User: How does this minibinder sit on its target, ADP-ribose pyrophosphatase?

Target: MQLLKEISDKDTGSKQREDVRYSKGKFRLRNAARAVLFDKDDNIALLFVSRHNFHKLPGGGLDPGEDIRTALKREVLEETGCTIAITGEVGRVVEYRDKYRLKQISYCFIARVKENSQKTSLTEKEKRQGLQLTWVKLDEAIRLIENDQPNTYEGRFIVRRDLAFLRKAGEIIQS

Starting binder: NYLSDEEYEEVMKKAMLEEGFTLEEFKLVMAFEDLLFGKKTERALKLTKKEIKRAYKIDNRFFT

In silico complex, binder last:
């Protein structure tokens, strides 16, 4: 899967002191799956994090022993209530979140809705974050994320990551 | 030119508690992290297989 971007603290406009490192050159690895998920009207699923006023793609990290496509299907079902068909690959983004000693690799896929039960299973963190599912055109999703002003450490990574995925998906669809 | 492990742990504790995780969940994740970095601390060595699986899931729920 094509590497689209590497994101580190310096890329996020972090106000943290540059002379202080949280990591000692070691990062623990987290793998995650994300989706550009189209419904029958070619709208995509976009999650609004109302507590912090920014948007993200559906997806999440792998459970123990879980392969990446299985993780994607599970996370999308939990966050959107949808079963999906995976129809293509977008690419991967690597994040170095020094504050948490974390190397995160997100693998993004193109998918289509198979069935929408409208029943979600949000985690307590997602509930506290006020996660809200919306369906918008790809161009609108790009504009929304371009205008996000995240004031959280994770949000500054997430908007850059998911914007890269959305822009690449647009290129693939229009080619 | 690095943050101490104790200072890092306070950063993680504050972040996890702010997101609604319990102190017990935070302690499991720190023990799990010791295991991942190969640190042979008492808390890491005491982890059961069941606790490792639970810590993994908590860790996954914490990050986005």
């Amino acid at each position: 899967m094509q590497l689209l971007k590497e994101i580190s603290d310096k890329d996020t406009g972090s106000k943290q002191r540059e002379d202080v490192r949280y990591s000692k050159g070691k990062f623990r690895l987290r793998n995650a799956a994300r989706a550009v998920l189209f419904d029958k009207d070619d709208n995509i699923a976009l999650l609004f994090v109302s507590r912090h006023n920014f948007h993200k793609l559906p997806g999440g990290g792998l459970d123990p022993g879980e392969d990446i496509r299985t993780a994607l299907k599970r996370e999308v079902l939990e966050e959107t209530g949808c079963t999906i068909a995976i129809t293509g690959e977008v690419g991967r983004v690597v994040e170095y979140r020094d504050k948490y000693r974390l190397k995160q690799i997100s693998y993004c896929f193109i998918a289509r809705v198979k069935e929408n039960s409208q029943k979600t299973s949000l985690t307590e963190k997602e509930k506290r974050q006020g996660l809200q599912l919306t369906w918008v055109k790809l161009d609108e999703a790009i504009r929304l994320i371009e205008n996000d002003q995240p004031n959280t450490y994770e949000g500054r990574f997430i908007v850059r990551r998911d914007l890269a995925f959305l822009r690449k998906a647009g290129e693939i669809i229009q080619s | 030119n690095y943050l101490s492990d104790e200072e890092y742990e306070e950063v993680m504790k504050k972040a996890m508690l702010e997101e609604g995780f319990t102190l017990e969940e935070f302690k499991l994740v720190m023990a799990f992290e010791d295991l991942l970095f190969g640190k042979k601390t008492e808390r890491a060595l005491k982890l059961t297989k069941k606790e490792i699986k639970r810590a993994y899931k908590i860790d996954n729920r914490f990050f986005t």

Reply: The structures and binding effects are all computed, not measured, and may be mistaken. The binder's N-terminus lies along target residues V20 to K24, and helix 1 covers the target loop K99 to R101. From helix 2, E33, L36 and F37 gather around target R28. In helix 4, N60 hydrogen-bonds to target R30, while F62 and F63 rest against target Y100. This design is our template, the best so far, against which a trial is compared.

User: Weaker or stronger: the binder with Y8F, in helix 1?

Reply: Neither, by prediction, so the template stays. Removing the hydroxyl costs a hydrogen bond to the backbone of target Y100, but the ring still lies against Y100 and R101. That bond appears dispensable.

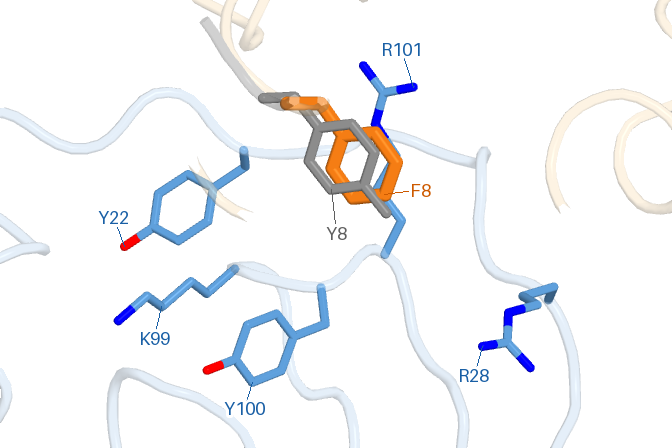
Y8F near target Y100 and R101, with the old side chain gray, the new one orange and target residues blue. Throughout, dashed lines are the polar contacts of just the one model drawn; the text counts only contacts that most of the models share.

User: Is binding enhanced by N60W?

Reply: No, it is predicted to be greatly diminished. The small amide of N60 hydrogen-bonds to target R30 and the backbone of L62, and nestles against G61. Tryptophan leans on R30 and keeps only the bond made through its own backbone. The site probably needs a compact polar group.

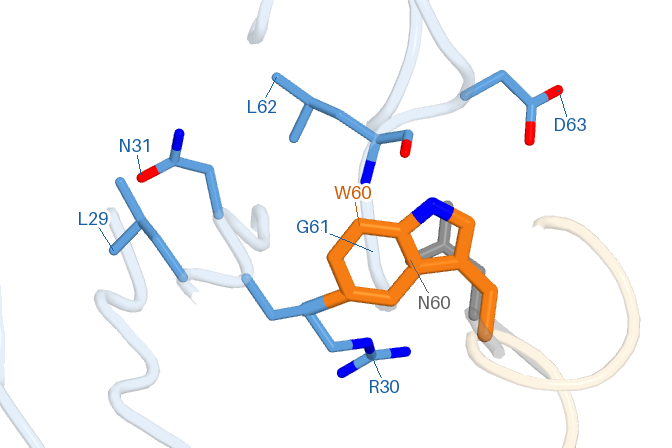
N60W beside target R30, G61 and L62.

User: Should I expect Y8E to boost binding?

Reply: No, expect no real change, and the template stands. Glutamate trades the ring's contacts with target Y100 and R101 for a salt bridge to R101, while binder D5 loses its own bridge to that arginine. The gains and losses may simply cancel.

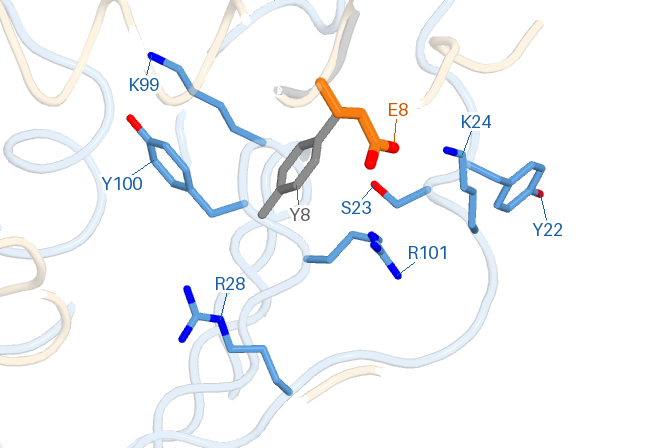
Y8E near target K99, Y100 and R101.

User: Is combining F37N, D59E, N60P and T64P likely to be harmful?

Reply: Yes, likely very harmful. The binder can no longer be placed reliably, so there are no new contacts to read. In the template, F37 covers target K26 to R28, D59 pairs with R28, N60 bonds to R30, and T64 reaches R97, Q104 and K125. Proline could also distort helix 4, but no single swap can be blamed.

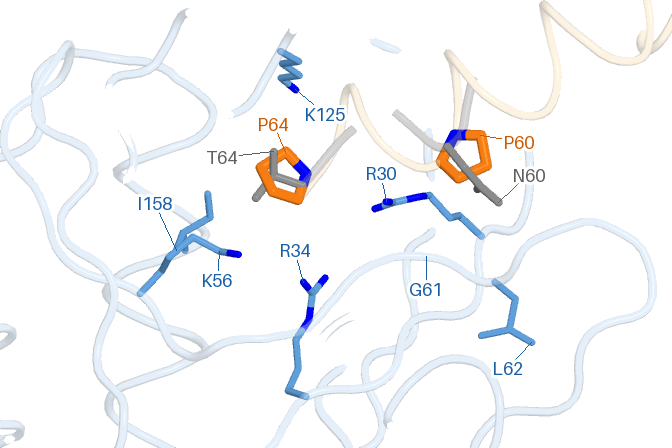
T64P and N60P with target R30, K56, G61, L62 and K125.

User: Does Y56H, in helix 4, make binding weaker or stronger?

Reply: Stronger in the prediction, and this becomes the template. Tyrosine rests against target D63 and P64. Histidine keeps the P64 contact and adds a hydrogen bond to the backbone of target L62, plausibly because its smaller ring puts a nitrogen within reach. The binder's N-terminus also shifts, with N1 bonding to the backbone of target Y22 instead of R21.

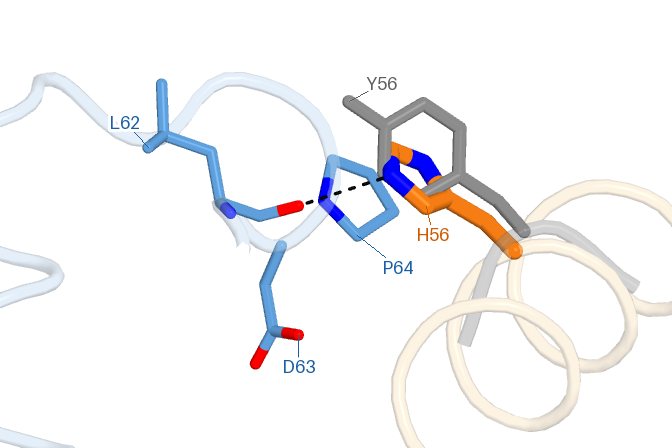
Y56H beside target L62, D63 and P64.

User: Is binding enhanced by N1F, L3N, F37E and N60D together?

Reply: No, the modelled binding is sharply diminished. Binder positions 1 and 3 give up their backbone bonds to target Y22 and R101, and E37 abandons the patch around target F27. D60 forms a salt bridge with target R30 but brings negative charge near target D63 and E75. Any of these could contribute.

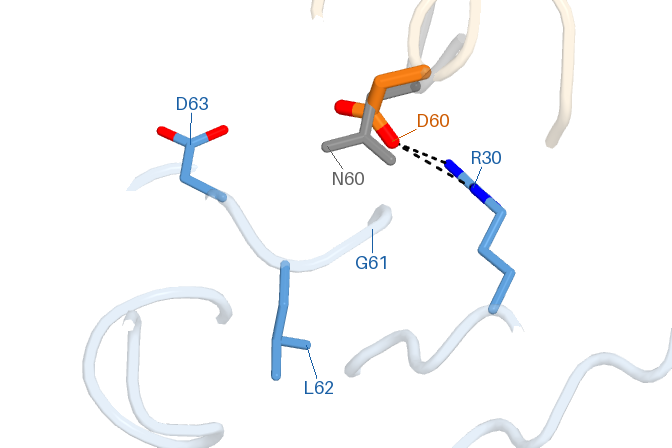
N60D among target R30, G61, L62 and D63.

User: Should I expect a boost from S4K, D5N, E33Y and R61L?

Reply: No, expect a steep decline. The binder's salt bridges from D5 to target R101 and from E33 to target R28 become hydrogen bonds. K4 only grazes R101, as serine does, and L61 settles against target T123. Binder H56 also loses its bond to target L62. Poorer charge matching on this basic surface is one possible cause, though the swaps are not separated.

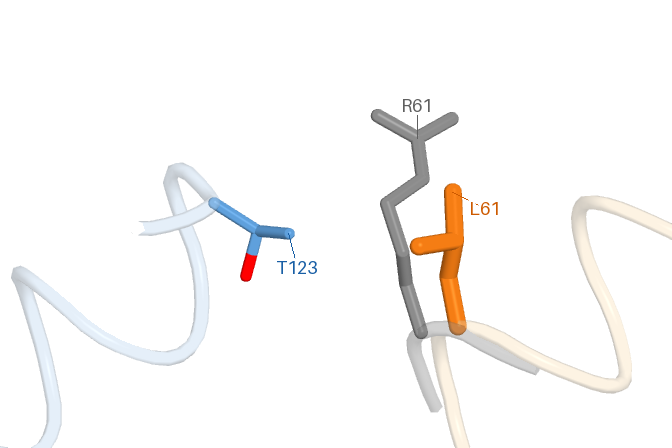
R61L next to target T123.

User: Are Y2E, Y8F, F32L and F37L likely to do harm?

Reply: Yes, harm is predicted. E2 lets go of target R21 to K24, and L37 touches only R28, where phenylalanine also reaches target K26, F27 and R101. Position 32 has no lasting target contact either way, and Y8F again drops its hydrogen bond, which seemed harmless earlier. That makes the lost rings at 2 and 37 the likelier causes.

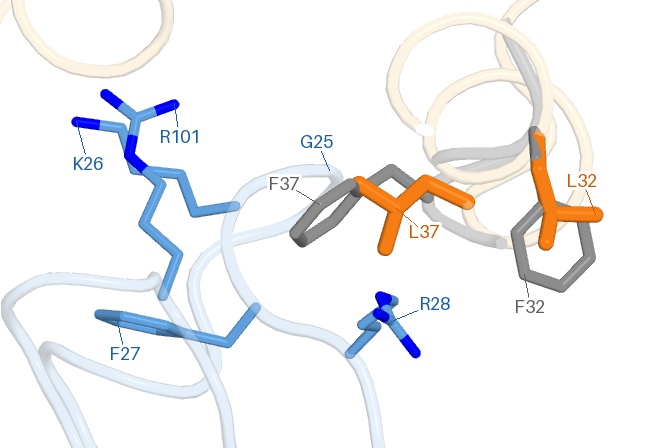
F37L and F32L, with target K26, F27, R28 and R101.

User: Weaker or stronger with E33P?

Reply: Much weaker, as modelled. The salt bridge to target R28 gives way to a glancing contact, and binder F37 loses touch with target R101. Proline lacks the backbone NH that a helix relies on, so distortion of helix 2 may matter more than the missing charge.

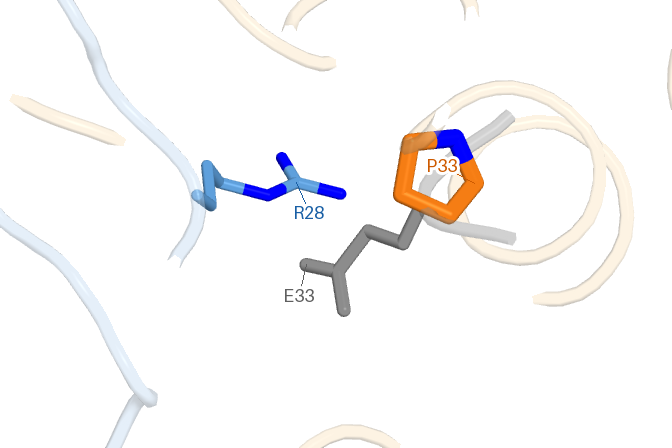
E33P beside target R28.

User: Do N1D, L3S, D5S and F62L enhance binding?

Reply: No, predicted binding is greatly diminished. The binder's N-terminus largely comes away: D1 just brushes target K24, S3 releases R21 and R101, and S5 has no salt bridge to R101. In helix 4, leucine keeps the backbone bond to target K125 but loses phenylalanine's contact with Y100. Either end could be responsible.

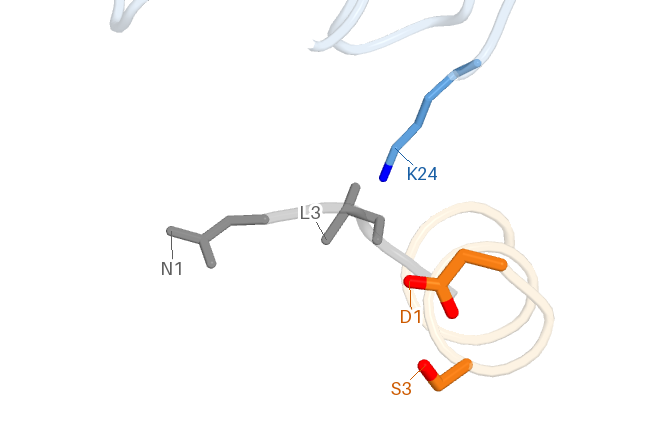
N1D and L3S near target K24, with the old binder laid onto the new pose.

User: Should I expect F62Q by itself to boost binding?

Reply: No, expect a large decline. Glutamine also keeps the backbone bond to target K125 and loses the contact with Y100, and some N-terminal contacts slip too. Since leucine misses Y100 as well, the aromatic ring seems to be what matters at this position.

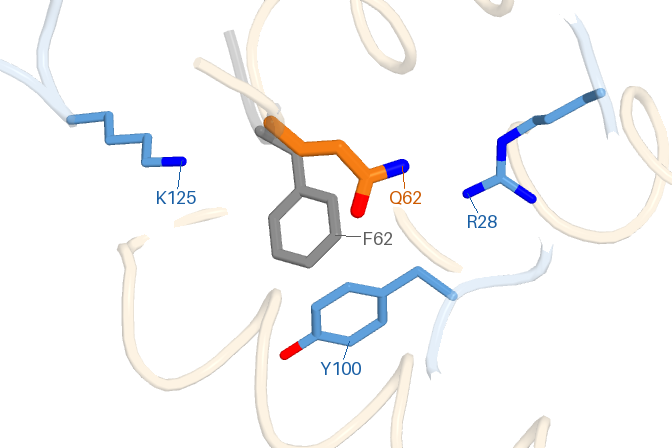
F62Q with target R28, Y100 and K125.

User: Are Y8Q, V11A, A15E and K57F likely to be harmful?

Reply: No, likely neutral, so the template is unchanged. Q8 replaces ring contacts with hydrogen bonds to target R101 and the backbone of K99. A11 no longer reaches K99, but E15 forms a salt bridge with it and hydrogen-bonds to target Y100. F57 lies against target D63, which lysine only skims. This face of helix 1 appears able to exchange nonpolar contacts for polar ones.

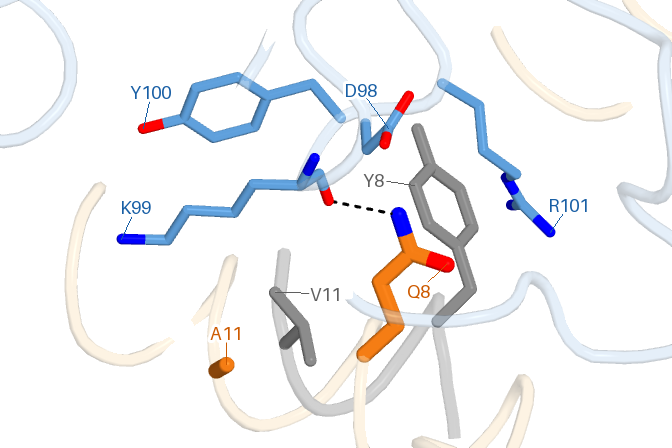
Y8Q and V11A along target D98 to R101.

User: Is the binder weaker or stronger with Y2W?

Reply: Neither, in the prediction, and we keep the template. Tyrosine lies along target Y22 to K24 and has a backbone bond to R21. Tryptophan loses that bond and rests on R21 and S23. This loop seems to accept either ring.

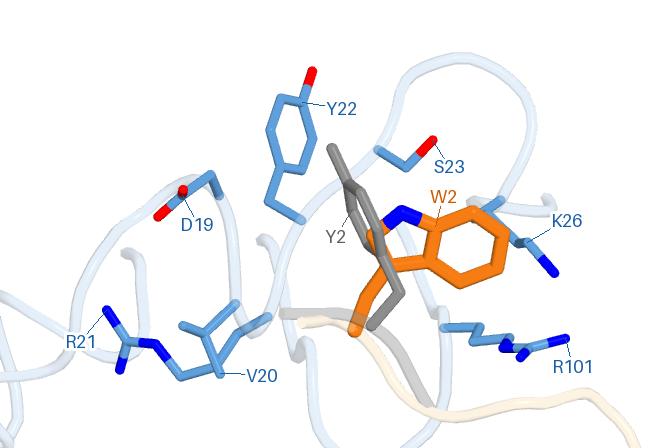
Y2W beside target R21, Y22 and S23.

User: Is binding enhanced by L3F?

Reply: No, it is predicted to be essentially unaltered, so L3 stays. Both residues sit against target R21 and bond to R101 through their backbone. The larger side chain finds no new partner.

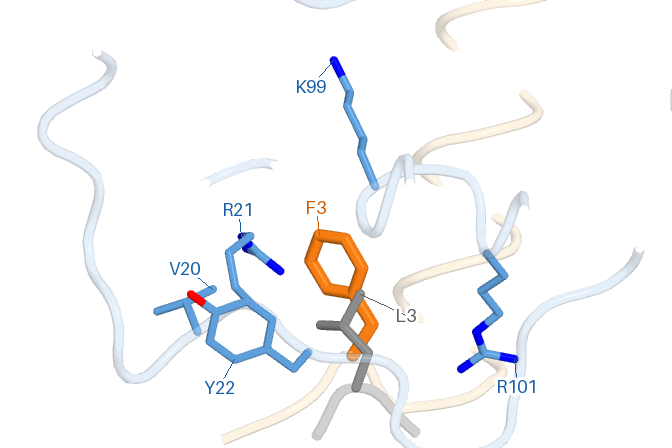
L3F near target R21, Y22 and R101.

User: Should I expect a boost from S4I, V11L, A15E and D59N?

Reply: No, expect a decline. I4 loses serine's faint contact with target R101, L11 touches K99 as valine does, and E15 again pairs with K99. N59 gives up the salt bridge to target R28. As A15E also appears in a neutral trial, that lost bridge is a reasonable suspect, though it is not tested alone.

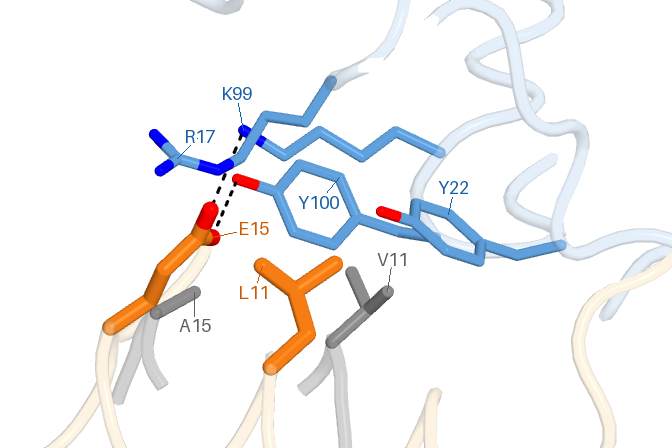
A15E and V11L near target Y22, K99 and Y100.

User: Are E19N, E33I, L36Q and T64D likely to be harmful?

Reply: No, likely beneficial, and they enter the template. N19, like the glutamate, stays at the fringe near target K125. I33 replaces the salt bridge to target R28 with nonpolar contact, while Q36 keeps touching R28 and adds a hydrogen bond. D64 leaves target K56, I158, R97 and Q104 for a salt bridge with R30 and bonds to G61 and K125, despite the nearby negative charge of E75. The credit belongs to the group, but position 33 apparently can do without charge, supporting helix distortion as the explanation for E33P.

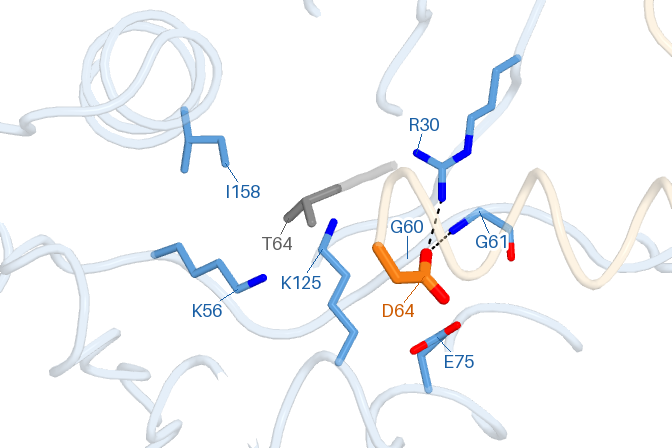
T64D among target R30, K56, G61, E75 and K125.

User: Which design is best overall?

Reply: The one carrying Y56H, E19N, E33I, L36Q and T64D. Its predicted binding is far better than the start's, and its interface is modelled with confidence.

Final binder: NYLSDEEYEEVMKKAMLENGFTLEEFKLVMAFIDLQFGKKTERALKLTKKEIKRAHKIDNRFFD

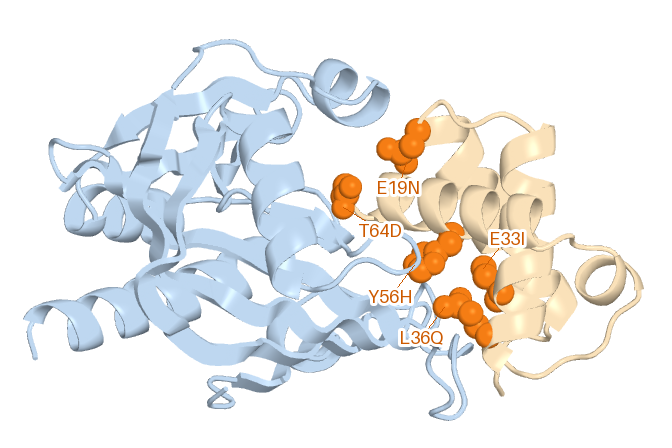
The final complex, with the target pale blue, the binder pale orange and side chains that differ from the start as orange spheres.

User: What does this target want from a binder?

Reply: The predictions favor a firm hold on target R28, R30 and Y100. Single swaps give the clearest support for an aromatic ring at binder position 62 against Y100, a compact amide at 60 beside R30, and histidine at 56 bonding to the L62 backbone. Binder F63 touches R28, R30 and Y100, but is never varied.

Grouped swaps suggest, less firmly, keeping F37 and an acidic D59 by target R28, with I33 and Q36 alongside, and aspartates at 5 and 64 for target R101 and R30. Binder position 8 is tolerant, while 2 accepts either tyrosine or tryptophan and 3 either leucine or phenylalanine.

The predictions argue against proline within helix 2, bulk at 60, losing the ring at 62 or 37, and stripping the N-terminus of its large side chains. A new salt bridge is no guarantee of better predicted binding, particularly when it displaces another contact.